# Shaping a minibinder for an SprT-like domain: strand, loops and helices

Target, an SprT-like domain-containing protein from Protostomia: MQRLPSSLASPEWELIDPTPDPVALFLAYNQQFFWGKLESVIVKWSPQMTSCAGICSYEGRGGLCTISLSAPLLKLRPRKDLVETLLHEMIHAYLFVTQNNRDRDGHGPEFQKHMHRINSEAKINITIYHSFRDEVRHYQTHVWKCNGPCQHTKPFMV

Starting minibinder, 87 residues: NDDDDDFVYAHNENGIYFVYLDKDGKPGFGSGSKKMSKEQLEEFIELFEEDVKLLESSDDADDPDNKRLVRMFKALVEVLKEELAKR

Predicted complex (target, then binder):
Amino acid sequence: MQRLPSSLASPEWELIDPTPDPVALFLAYNQQFFWGKLESVIVKWSPQMTSCAGICSYEGRGGLCTISLSAPLLKLRPRKDLVETLLHEMIHAYLFVTQNNRDRDGHGPEFQKHMHRINSEAKINITIYHSFRDEVRHYQTHVWKCNGPCQHTKPFMV
Amino acid sequence: NDDDDDFVYAHNENGIYFVYLDKDGKPGFGSGSKKMSKEQLEEFIELFEEDVKLLESSDDADDPDNKRLVRMFKALVEVLKEELAKR
Repeated sequence: MQRLPSSLASPEWELIDPTPDPVALFLAYNQQFFWGKLESVIVKWSPQMTSCAGICSYEGRGGLCTISLSAPLLKLRPRKDLVETLLHEMIHAYLFVTQNNRDRDGHGPEFQKHMHRINSEAKINITIYHSFRDEVRHYQTHVWKCNGPCQHTKPFMV
Repeated sequence: NDDDDDFVYAHNENGIYFVYLDKDGKPGFGSGSKKMSKEQLEEFIELFEEDVKLLESSDDADDPDNKRLVRMFKALVEVLKEELAKR
């Protein structure tokens, strides 16, 4: 029996780590992929945020760097989505805290270098574009109005 | 120099965009959102405004981290509305 799957995105991880803890994952990935350089970075769930899967914020030279992860969006999806979102934000955090890198493109050559490295090492698919649109629309559509029997098939935006 | 400004990366299905805040808390505009269509800008304004409403009405509205998210999302909405107005 393999001790652990070779890919961090393997579906077998759902059985091995069924209730993933982003702080525990962060600590492990900081050592494994970022040489331990992210110890000053704060990682947390955002229980209310539904517009974004993740945010990396940075207060500048010597300031706070925080990764916030959407509980509503990510707890509804497979573990691989949490892992890939977290690692994506950790690349931003790494460039912030080690280089004070404020690339206004966001995903310039330095980001892509680390993305490709980690994708190769972990056998995953971090991308610069990641869609959770269906989950976002789900939370936005909680305000739909329907009076008894509805004949409409598209109630959103009415 | 602007080295002390806050930076935030937020991303979703339409790409990465970012907002930075100067030392007075006024928002600046990054390059990512300029490629959005008018309809995409309108959609994201609605999404972020709904998050502000949820965060401000929650039992945790006084949590400093939630207050920071509200400030950042309001700044992002302001930037998106300014871009929309140019269309």

## The site and the starting interface

The SprT-like family is known for proteases with a zinc-binding HExxH motif, seen here in the target as His88 to His92. The binder sits beside that helix, against the target strand from Ala53 to Tyr58 and the loops at 48–52, 101–107 and 128–132.

All of this is computational: the structures are models, the effects on binding are predictions, and nobody has made or tested any of these proteins.

At the start, binder strand 1 pairs with the target strand through Phe7 and Tyr9. Helix 1 lies over the target's 48–52 loop, where Asp51 hydrogen-bonds to Thr50 and Ser51. Helix 2 adds salt bridges from Asp65 to target Lys44 and from Arg68 to target Glu59.

## The pairing strand and the loop after it

The first candidate combines Phe7 to Leu, Tyr9 to Gly, Glu13 to Gly and Phe48 to Trp. In the parent sequence, Phe7 packs against target Phe96 and Arg104, Tyr9 against His92, Phe96 and Gly106, and Phe48 against Ser51 and Cys52; Glu13 forms a salt bridge with Arg133. The set is predicted to be neutral, and the parent sequence stays. Leu7, Gly9 and Gly13 keep only light contacts, while Trp48 holds the same two neighbors. Binder Tyr17 gains target Tyr129, but the contacts don't clearly explain why so much lost packing costs nothing.

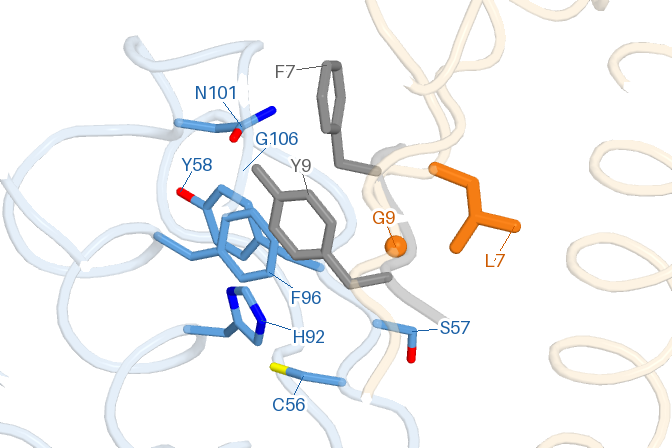
Close-up of Tyr9 to Gly and Phe7 to Leu, old side chains gray and new ones orange, near target residues (blue) including Tyr58, His92 and Phe96. Each close-up shows one of several predicted models, with close polar atoms joined by dashes; only those that persist from model to model count as bonds in the text.

The next candidate carries Glu13 to Gln, Leu47 to Phe, Asp51 to Ser and Asp65 to Asn. The old residues supply the salt bridges to target Arg133 and Lys44, packing on Val136 and Gln140, and the Asp51 hydrogen bonds. Together the mutations rank worse, and the parent sequence is kept. The model gives no reliable docked arrangement, so new contacts can't be read. Three of the four changes remove a negative charge, which may weaken the pull toward the target's basic residues.

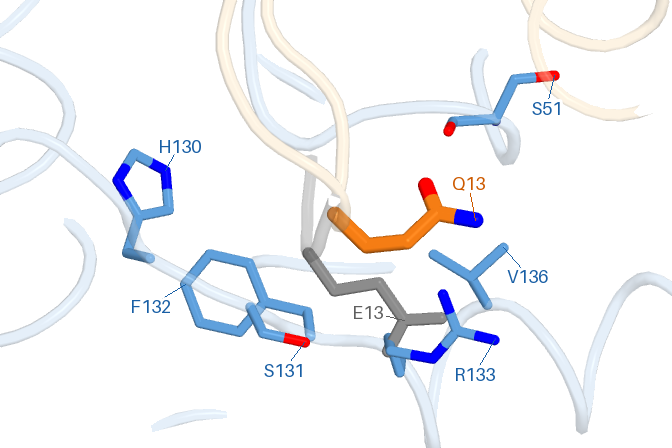
Close-up of Glu13 to Gln, with target residues including Ser51, Phe132 and Arg133.

Now come Asp6 to Asn, Asn12 to Pro, Glu13 to Ile and Leu69 to Tyr. Asp6 packs on target Glu59, Asn12 grazes His130, Glu13 bridges to Arg133, and Leu69 lies lightly on Ser46 and Ile55. This candidate is a better predicted binder, and all four mutations carry forward. The binder shifts: Ile13 pairs through its backbone with target Ser51 and Phe132 and packs on Cys52 and Leu73, while Tyr69 packs on Ile55 and hydrogen-bonds to Ser68. His11 also gains backbone pairing with Ala53. An oily residue at 13 probably suits Cys52 and Leu73, though the four effects can't be separated.

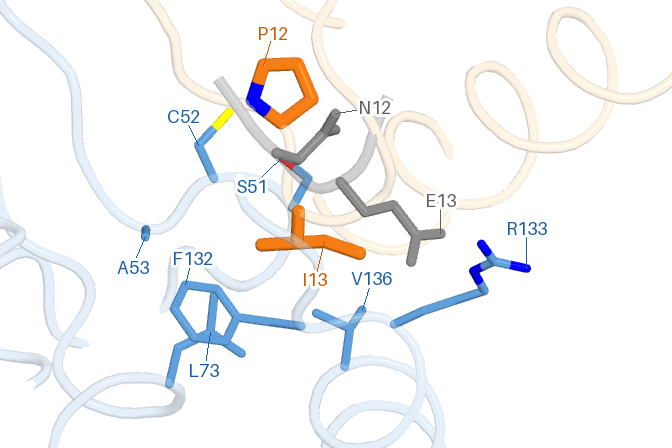
Close-up of Glu13 to Ile and Asn12 to Pro, with target residues including Ser51, Cys52, Leu73 and Phe132.

From this new parent sequence, a candidate takes Phe7 to Leu, Ile13 to Pro, Tyr20 to His and Glu43 to Leu. Phe7 packs on target Phe96 and Arg102, Ile13 holds the contacts just described, Tyr20 packs on Arg104, and Glu43 bridges to Arg133 and Arg137. The predicted effect is strongly negative, and the mutations are dropped. No dependable pose emerges. Proline's restricted backbone may interfere with the pairing at 13, but three other changes share the blame.

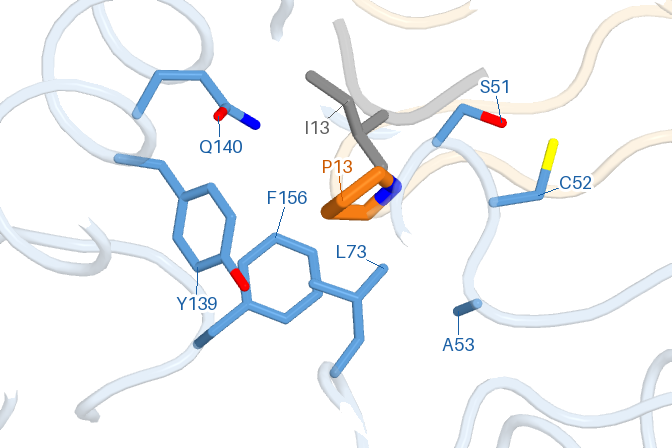
Close-up of Ile13 to Pro, with target residues including Ser51, Cys52 and Leu73.

Another candidate joins Ile13 to Val, Leu47 to Phe and Phe48 to Trp. Besides the contacts of Ile13, the parent sequence has Leu47 brushing target Ser51 and Phe48 packing on it. Predicted binding is greatly reduced, and the parent sequence remains. The binder can't be placed with confidence. Valine is only slightly smaller than isoleucine, so the size of the drop goes unexplained.

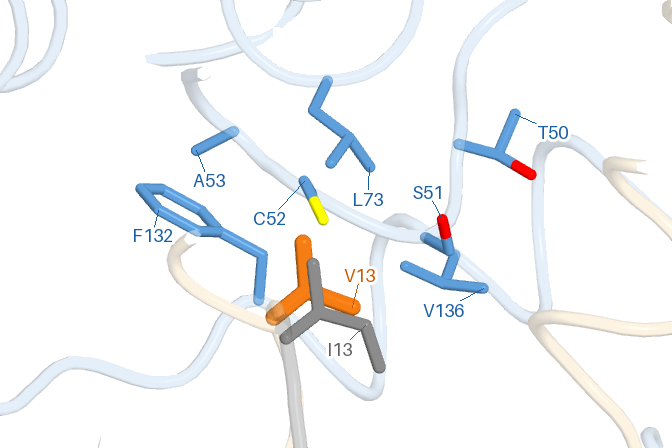
Close-up of Ile13 to Val, with target residues including Ser51, Cys52, Leu73 and Phe132.

Ile13 to Pro returns, this time with Tyr20 to Phe and Tyr69 to Phe. The two tyrosines pack on target Arg104 and on Ile55 and Ser68, and Tyr69 also hydrogen-bonds to Ser68. The candidate ranks worse and isn't adopted. Pro13 keeps only Arg133, Phe20 touches nothing steadily, and Phe69 still packs but loses its hydrogen bond. New contacts from binder Tyr17, Ser31 and Phe73 don't make up for this in the prediction, perhaps because too much hydrogen bonding is gone.

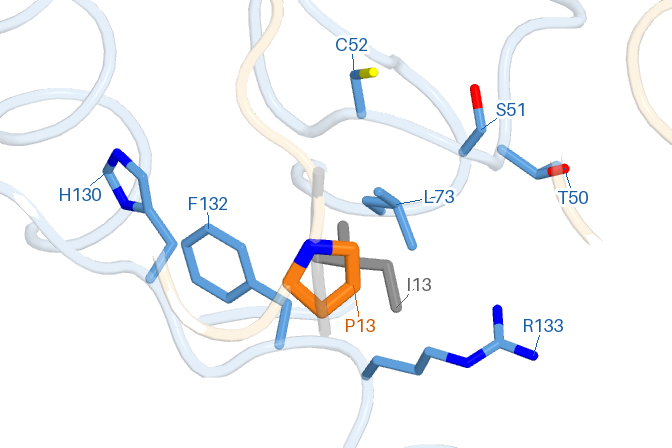
Close-up of Ile13 to Pro, with target residues including Ser51, Cys52, Leu73 and Arg133.

## The second helix against the target sheet

Phe73 to Thr is a single mutation. Phe73 packs on target Cys52. The change is predicted to be highly deleterious, and the parent sequence stands. The docked arrangement is no longer trustworthy. Because nothing else changes, the loss belongs to this position; threonine is smaller and more polar, so it probably can't replace the ring's packing.

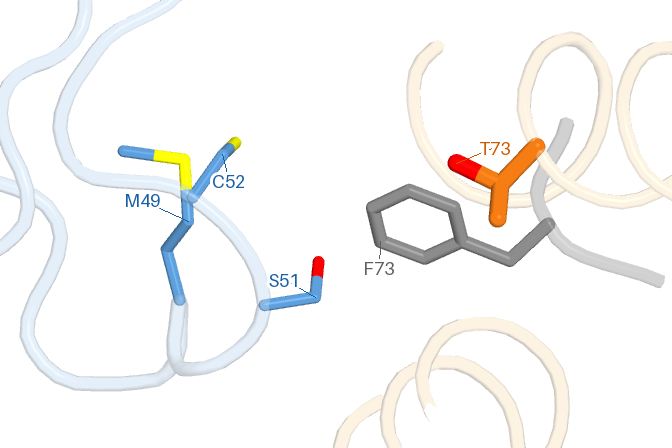
Close-up of Phe73 to Thr, with target residues Met49, Ser51 and Cys52.

Asp65 to Leu is also made alone. Asp65 forms a salt bridge with target Lys44. The mutation is predicted to be beneficial and is carried forward. Leu65 packs on target Thr66 instead, while binder Asp5 gains a salt bridge with Arg102 and Asp22 packs on Arg104. The oily side chain may suit this surface better than the charge did, though the contacts alone wouldn't have foretold a gain.

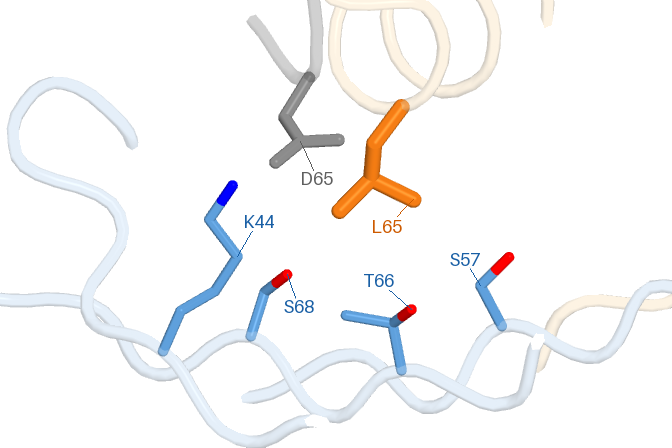
Close-up of Asp65 to Leu, with target residues Lys44, Ser57, Thr66 and Ser68.

The following candidate has Phe7 to Tyr, Arg68 to Lys, Met72 to Phe and Phe73 to Leu. Phe7 packs on target Phe96, Arg102 and Arg104, Arg68 hydrogen-bonds to Ser57 and to the backbone of Tyr58, Met72 grazes Ile55, and Phe73 sits on Cys52. It ranks far worse, and the parent sequence is retained. Again there is no pose to interpret. Losing the aromatic ring at 73 may contribute, but the set doesn't isolate it.

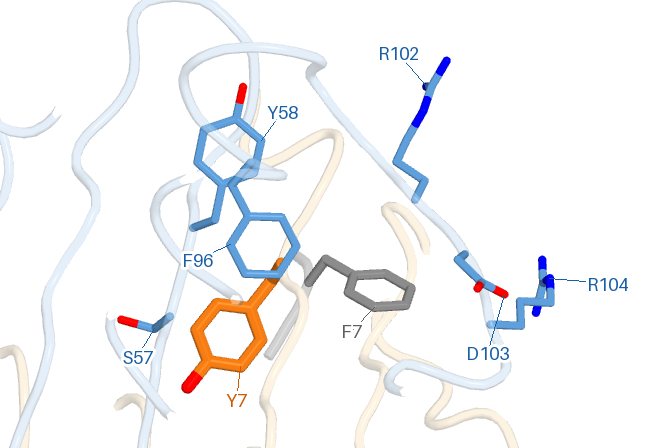
Close-up of Phe7 to Tyr, with target residues including Tyr58, Phe96, Arg102 and Arg104.

## The loops and edges around the paired strands

Tyr9 to Phe, Asn14 to Arg, Gly30 to Tyr and Asp51 to Asn make up the next candidate. Tyr9 packs on target His92, Phe96 and Gly106 and hydrogen-bonds to the backbone of Asp103. Asn14 packs on Arg133, Gly30 lies near Arg104, and Asp51 bonds to Thr50 and Ser51. Predicted binding falls sharply, and none of the four is kept. The model doesn't commit to an interface; a new arginine near target Arg133 could be repelled, but that is one possibility among four changes.

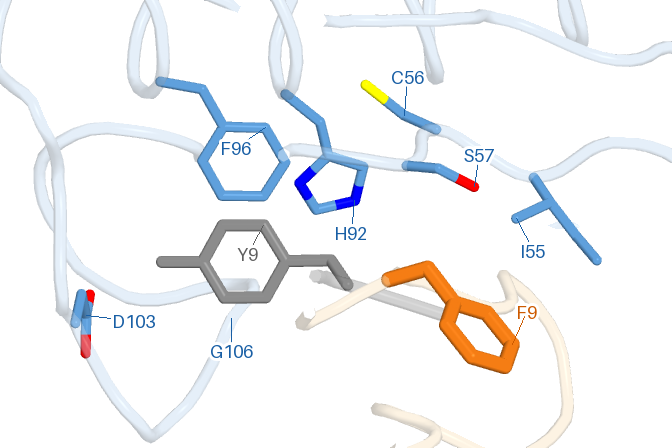
Close-up of Tyr9 to Phe, with target residues including Cys56, His92, Phe96 and Asp103.

Pro12 to Ser, Ile13 to Leu, Asn14 to Ile and Ser58 to Ile are tried together. Pro12 packs on target Cys52, Ile13 pairs with Ser51 and Arg133, Asn14 packs on Arg133, and Ser58 on Gln48. The result is a much poorer predicted binder, and the parent sequence holds. The binder shifts, leaving Leu13 barely in touch with His130, Ile14 on Val136 and Ile58 without a steady partner. The loss of pairing at 13 probably matters, whichever mutation causes it.

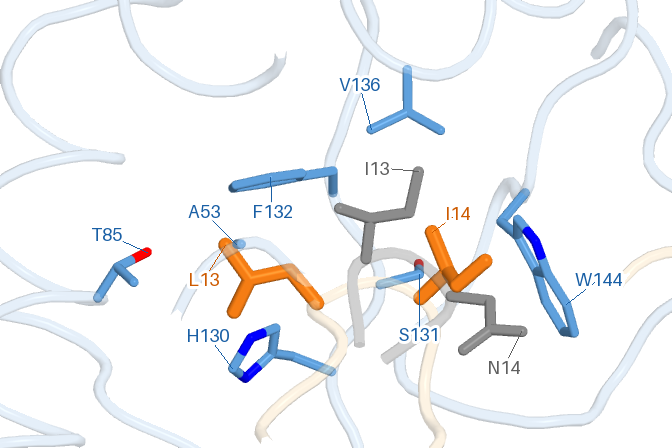
Close-up of Ile13 to Leu and Asn14 to Ile, the old binder laid onto the new pose, with target residues including Ala53, His130 and Val136.

A further candidate contains Asn6 to Glu, Phe18 to Met, Tyr20 to Lys and Ser58 to Glu. Asn6 skims target Tyr58, Phe18 packs on Gly106 and His107, Tyr20 on Arg104, and Ser58 on Gln48. The combination is predicted to be strongly deleterious, and it goes no further. The pose moves, Met18 loses its contacts, and Glu58 keeps Gln48. Lys20 still packs on Arg104, but with like charges close together, a likely source of repulsion.

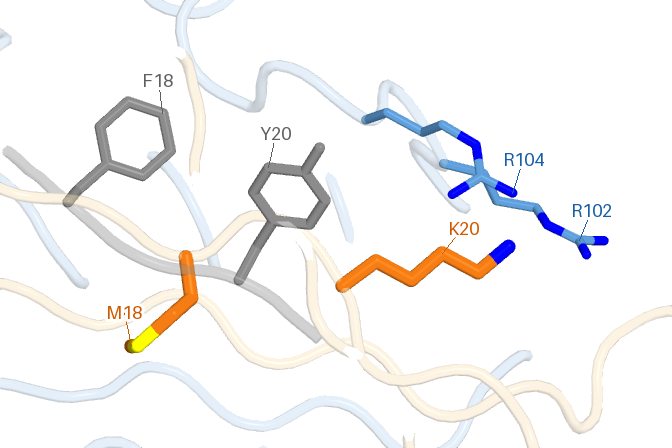
Close-up of Phe18 to Met and Tyr20 to Lys, the old binder laid onto the new pose, with target residues Arg102 and Arg104.

Next are Asp22 to Lys, Phe48 to Leu, Leu55 to Met and Phe73 to Tyr. Asp22 forms a salt bridge with target Arg104, Phe48 packs on Ser51, Leu55 grazes Gln48, and Phe73 packs on Cys52. Predicted binding is reduced, so the parent sequence continues. Leu48 and Met55 pack on the same residues as before, and Tyr73 turns to Ile55. Lys22 has no steady contact, as might be expected when a positive charge replaces the partner of an arginine.

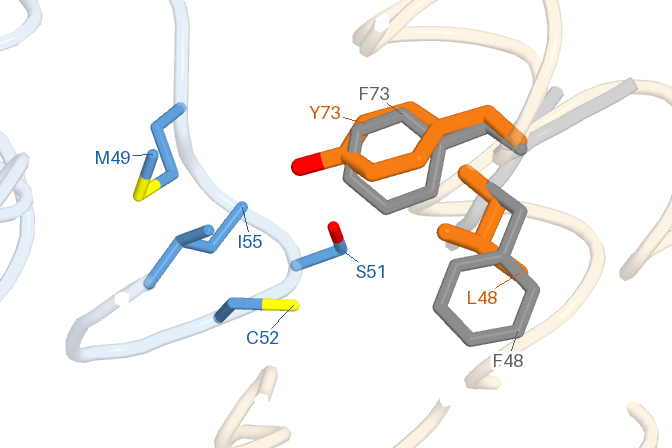
Close-up of Phe73 to Tyr and Phe48 to Leu, with target residues Met49, Ser51, Cys52 and Ile55.

His11 to Gln, Ile13 to Gln, Phe18 to His and Arg68 to Gln form another set. His11 pairs with target Ala53 and Gly54 and hydrogen-bonds to His88, Glu89, His92 and His107. Ile13 pairs with Ser51 and Arg133, Phe18 packs on Gly106 and His107, and Arg68 bonds to Ser57 and the Tyr58 backbone. The candidate ranks below its parent sequence, which stays in place. Gln11 keeps the pairing but, of its side-chain partners, only His88; Gln13 still pairs but leaves Cys52; His18 gains bonds to His107 and the Asp105 backbone; Gln68 keeps only Ser57. The thinner hydrogen bonding around 11 is a plausible cause.

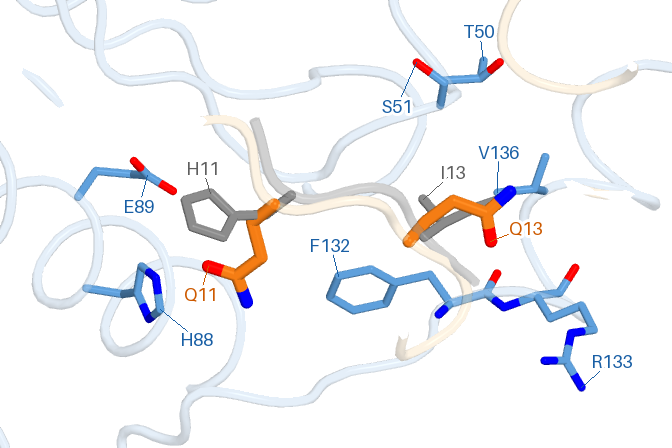
Close-up of Ile13 to Gln and His11 to Gln, with target residues including Ser51, His88, Glu89 and Phe132.

## The turn and the first helix

Tyr17 to Gln, Asp24 to Glu and Leu55 to Tyr come as a group. In the parent sequence, Tyr17 and Asp24 have no steady target contact, and Leu55 only grazes Gln48. The predicted effect is positive, and all three mutations are carried forward. Gln17 hydrogen-bonds to target His92, His107 and the backbone of Asp105, while Tyr55 bonds to Ser46 and packs on Gln48 and Met49. Glu24 still touches nothing. Polar groups at 17 and 55 probably help by finding polar partners, although Asp5 gives up its salt bridge with Arg102.

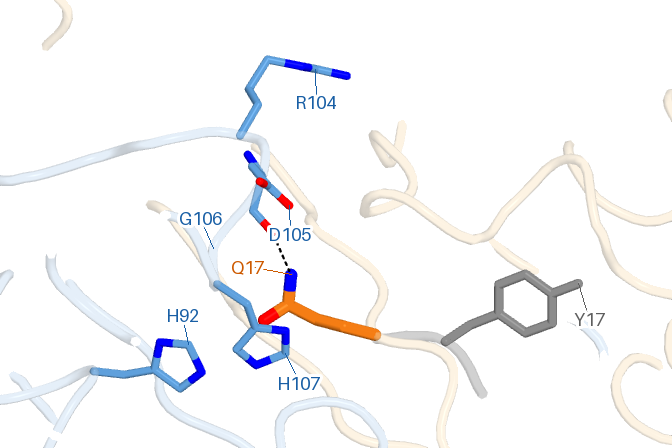
Close-up of Tyr17 to Gln, the old binder laid onto the new pose, with target residues including His92, Asp105 and His107.

On helix 1, one candidate changes Phe44 to Leu, Glu46 to Lys and Glu50 to Arg. Phe44 brushes target Ser51; the two glutamates make no steady contact. Predicted binding is essentially unchanged, and the parent sequence is kept. Arg50 gains a hydrogen bond to target Thr50, while Leu44 and Lys46 find nothing. One added bond at the rim may simply be too little to register.

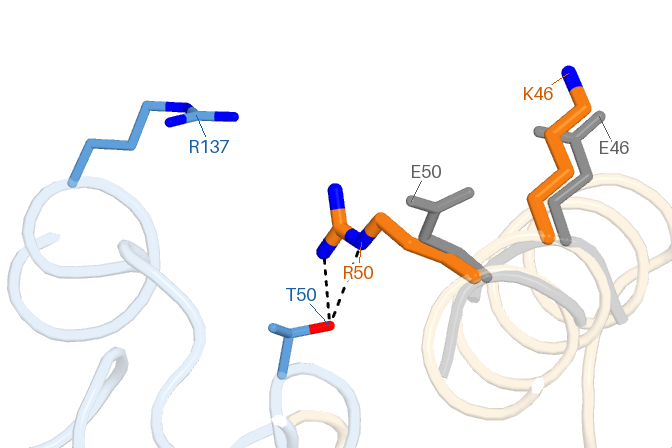
Close-up of Glu50 to Arg and Glu46 to Lys, with target residues Thr50 and Arg137.

Ile13 to Asp is combined with Glu43 to Arg and Glu46 to Asp. Ile13 pairs with target Ser51 and Phe132 and packs on Cys52 and Leu73; neither glutamate has a steady contact. This proves a poorer predicted binder and is set aside. The pose shifts, Asp13 merely grazes Phe156, Arg43 packs on Val158, and His11 loses its pairing with Ala53. A charged side chain probably fits badly beside Cys52 and Leu73.

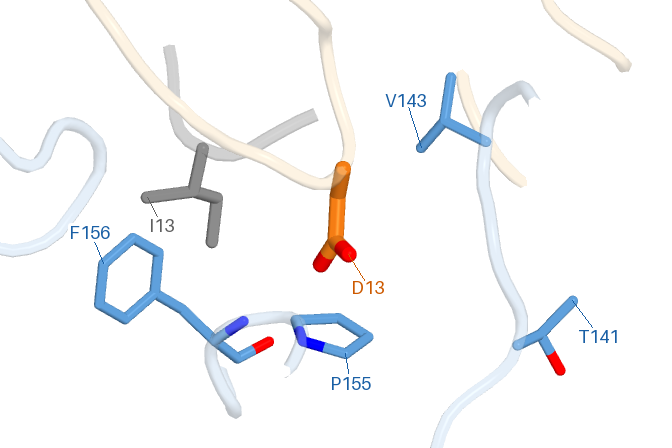
Close-up of Ile13 to Asp, the old binder laid onto the new pose, with target residues Thr141, Val143, Pro155 and Phe156.

Asn14 to His stands alone. Asn14 lightly touches target Ser131. The mutation is predicted to be deleterious, and the parent sequence is unchanged. His14 packs on Trp144, but Ile13 loses its pairing with Phe132, and His11 and Gln17 lose their bonds to the backbones of Gly54 and Asp105. The larger ring may draw the loop away from its better contacts.

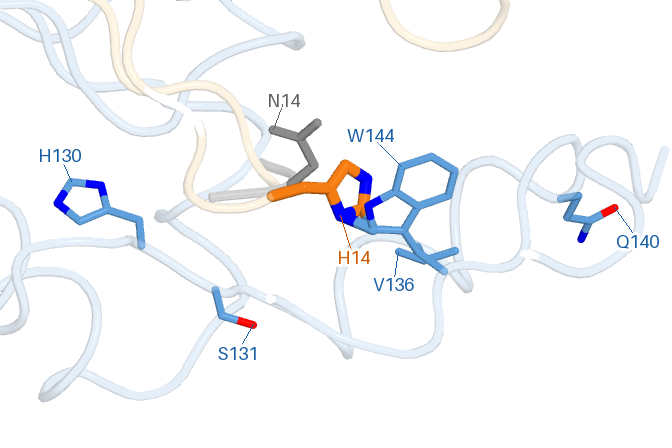
Close-up of Asn14 to His, with target residues including Ser131, Val136 and Trp144.

## The resulting complex

The best design is therefore the candidate with Gln17, Glu24 and Tyr55, built on the earlier gains at 6, 12, 13, 65 and 69. It ranks far better than the start, with a confidently modelled interface.

Best design: NDDDDNFVYAHPINGIQFVYLDKEGKPGFGSGSKKMSKEQLEEFIELFEEDVKLYESSDDADDPLNKRYVRMFKALVEVLKEELAKR

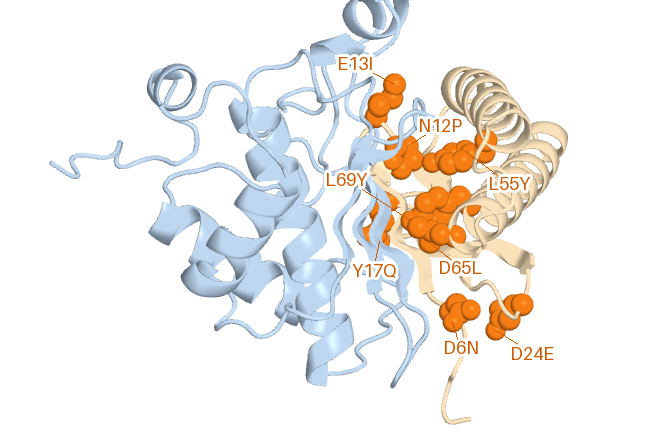
The whole final complex, target pale blue and binder pale orange, with side chains that differ from the start shown as orange spheres.

## What this target wants from a binder

The predictions favor a strand that pairs with target residues 53–58 and continues into the loop at Ser51 and Phe132. Position 13 is central: isoleucine arrives with a gain, and every later set replacing it, whether with proline, valine, leucine, glutamine or aspartate, ranks worse. None of those sets isolates it, however. Histidine at 11 offers hydrogen bonds to the target's His88, Glu89 and His92. Phe7 and Tyr9 pack well in the model, but the neutral first candidate cautions against calling them essential.

On helix 2, the clearest evidence is for an aromatic phenylalanine at 73, facing Cys52, and for leucine rather than aspartate at 65. Tyrosine at 69 and arginine at 68 look useful, with less certainty. On helix 1, Asp51 suits the Thr50–Ser51 loop and Tyr55 reaches Ser46, again judged only from combined changes. At the turn, glutamine at 17 matches the polar surface around His107.

What to avoid follows from the same models: a small polar residue at 73, histidine at 14, and, more tentatively, positive charge at 14, 20 or 22, close to target Arg133 and Arg104. A new contact at the rim doesn't guarantee a gain, and a lost salt bridge doesn't guarantee a loss.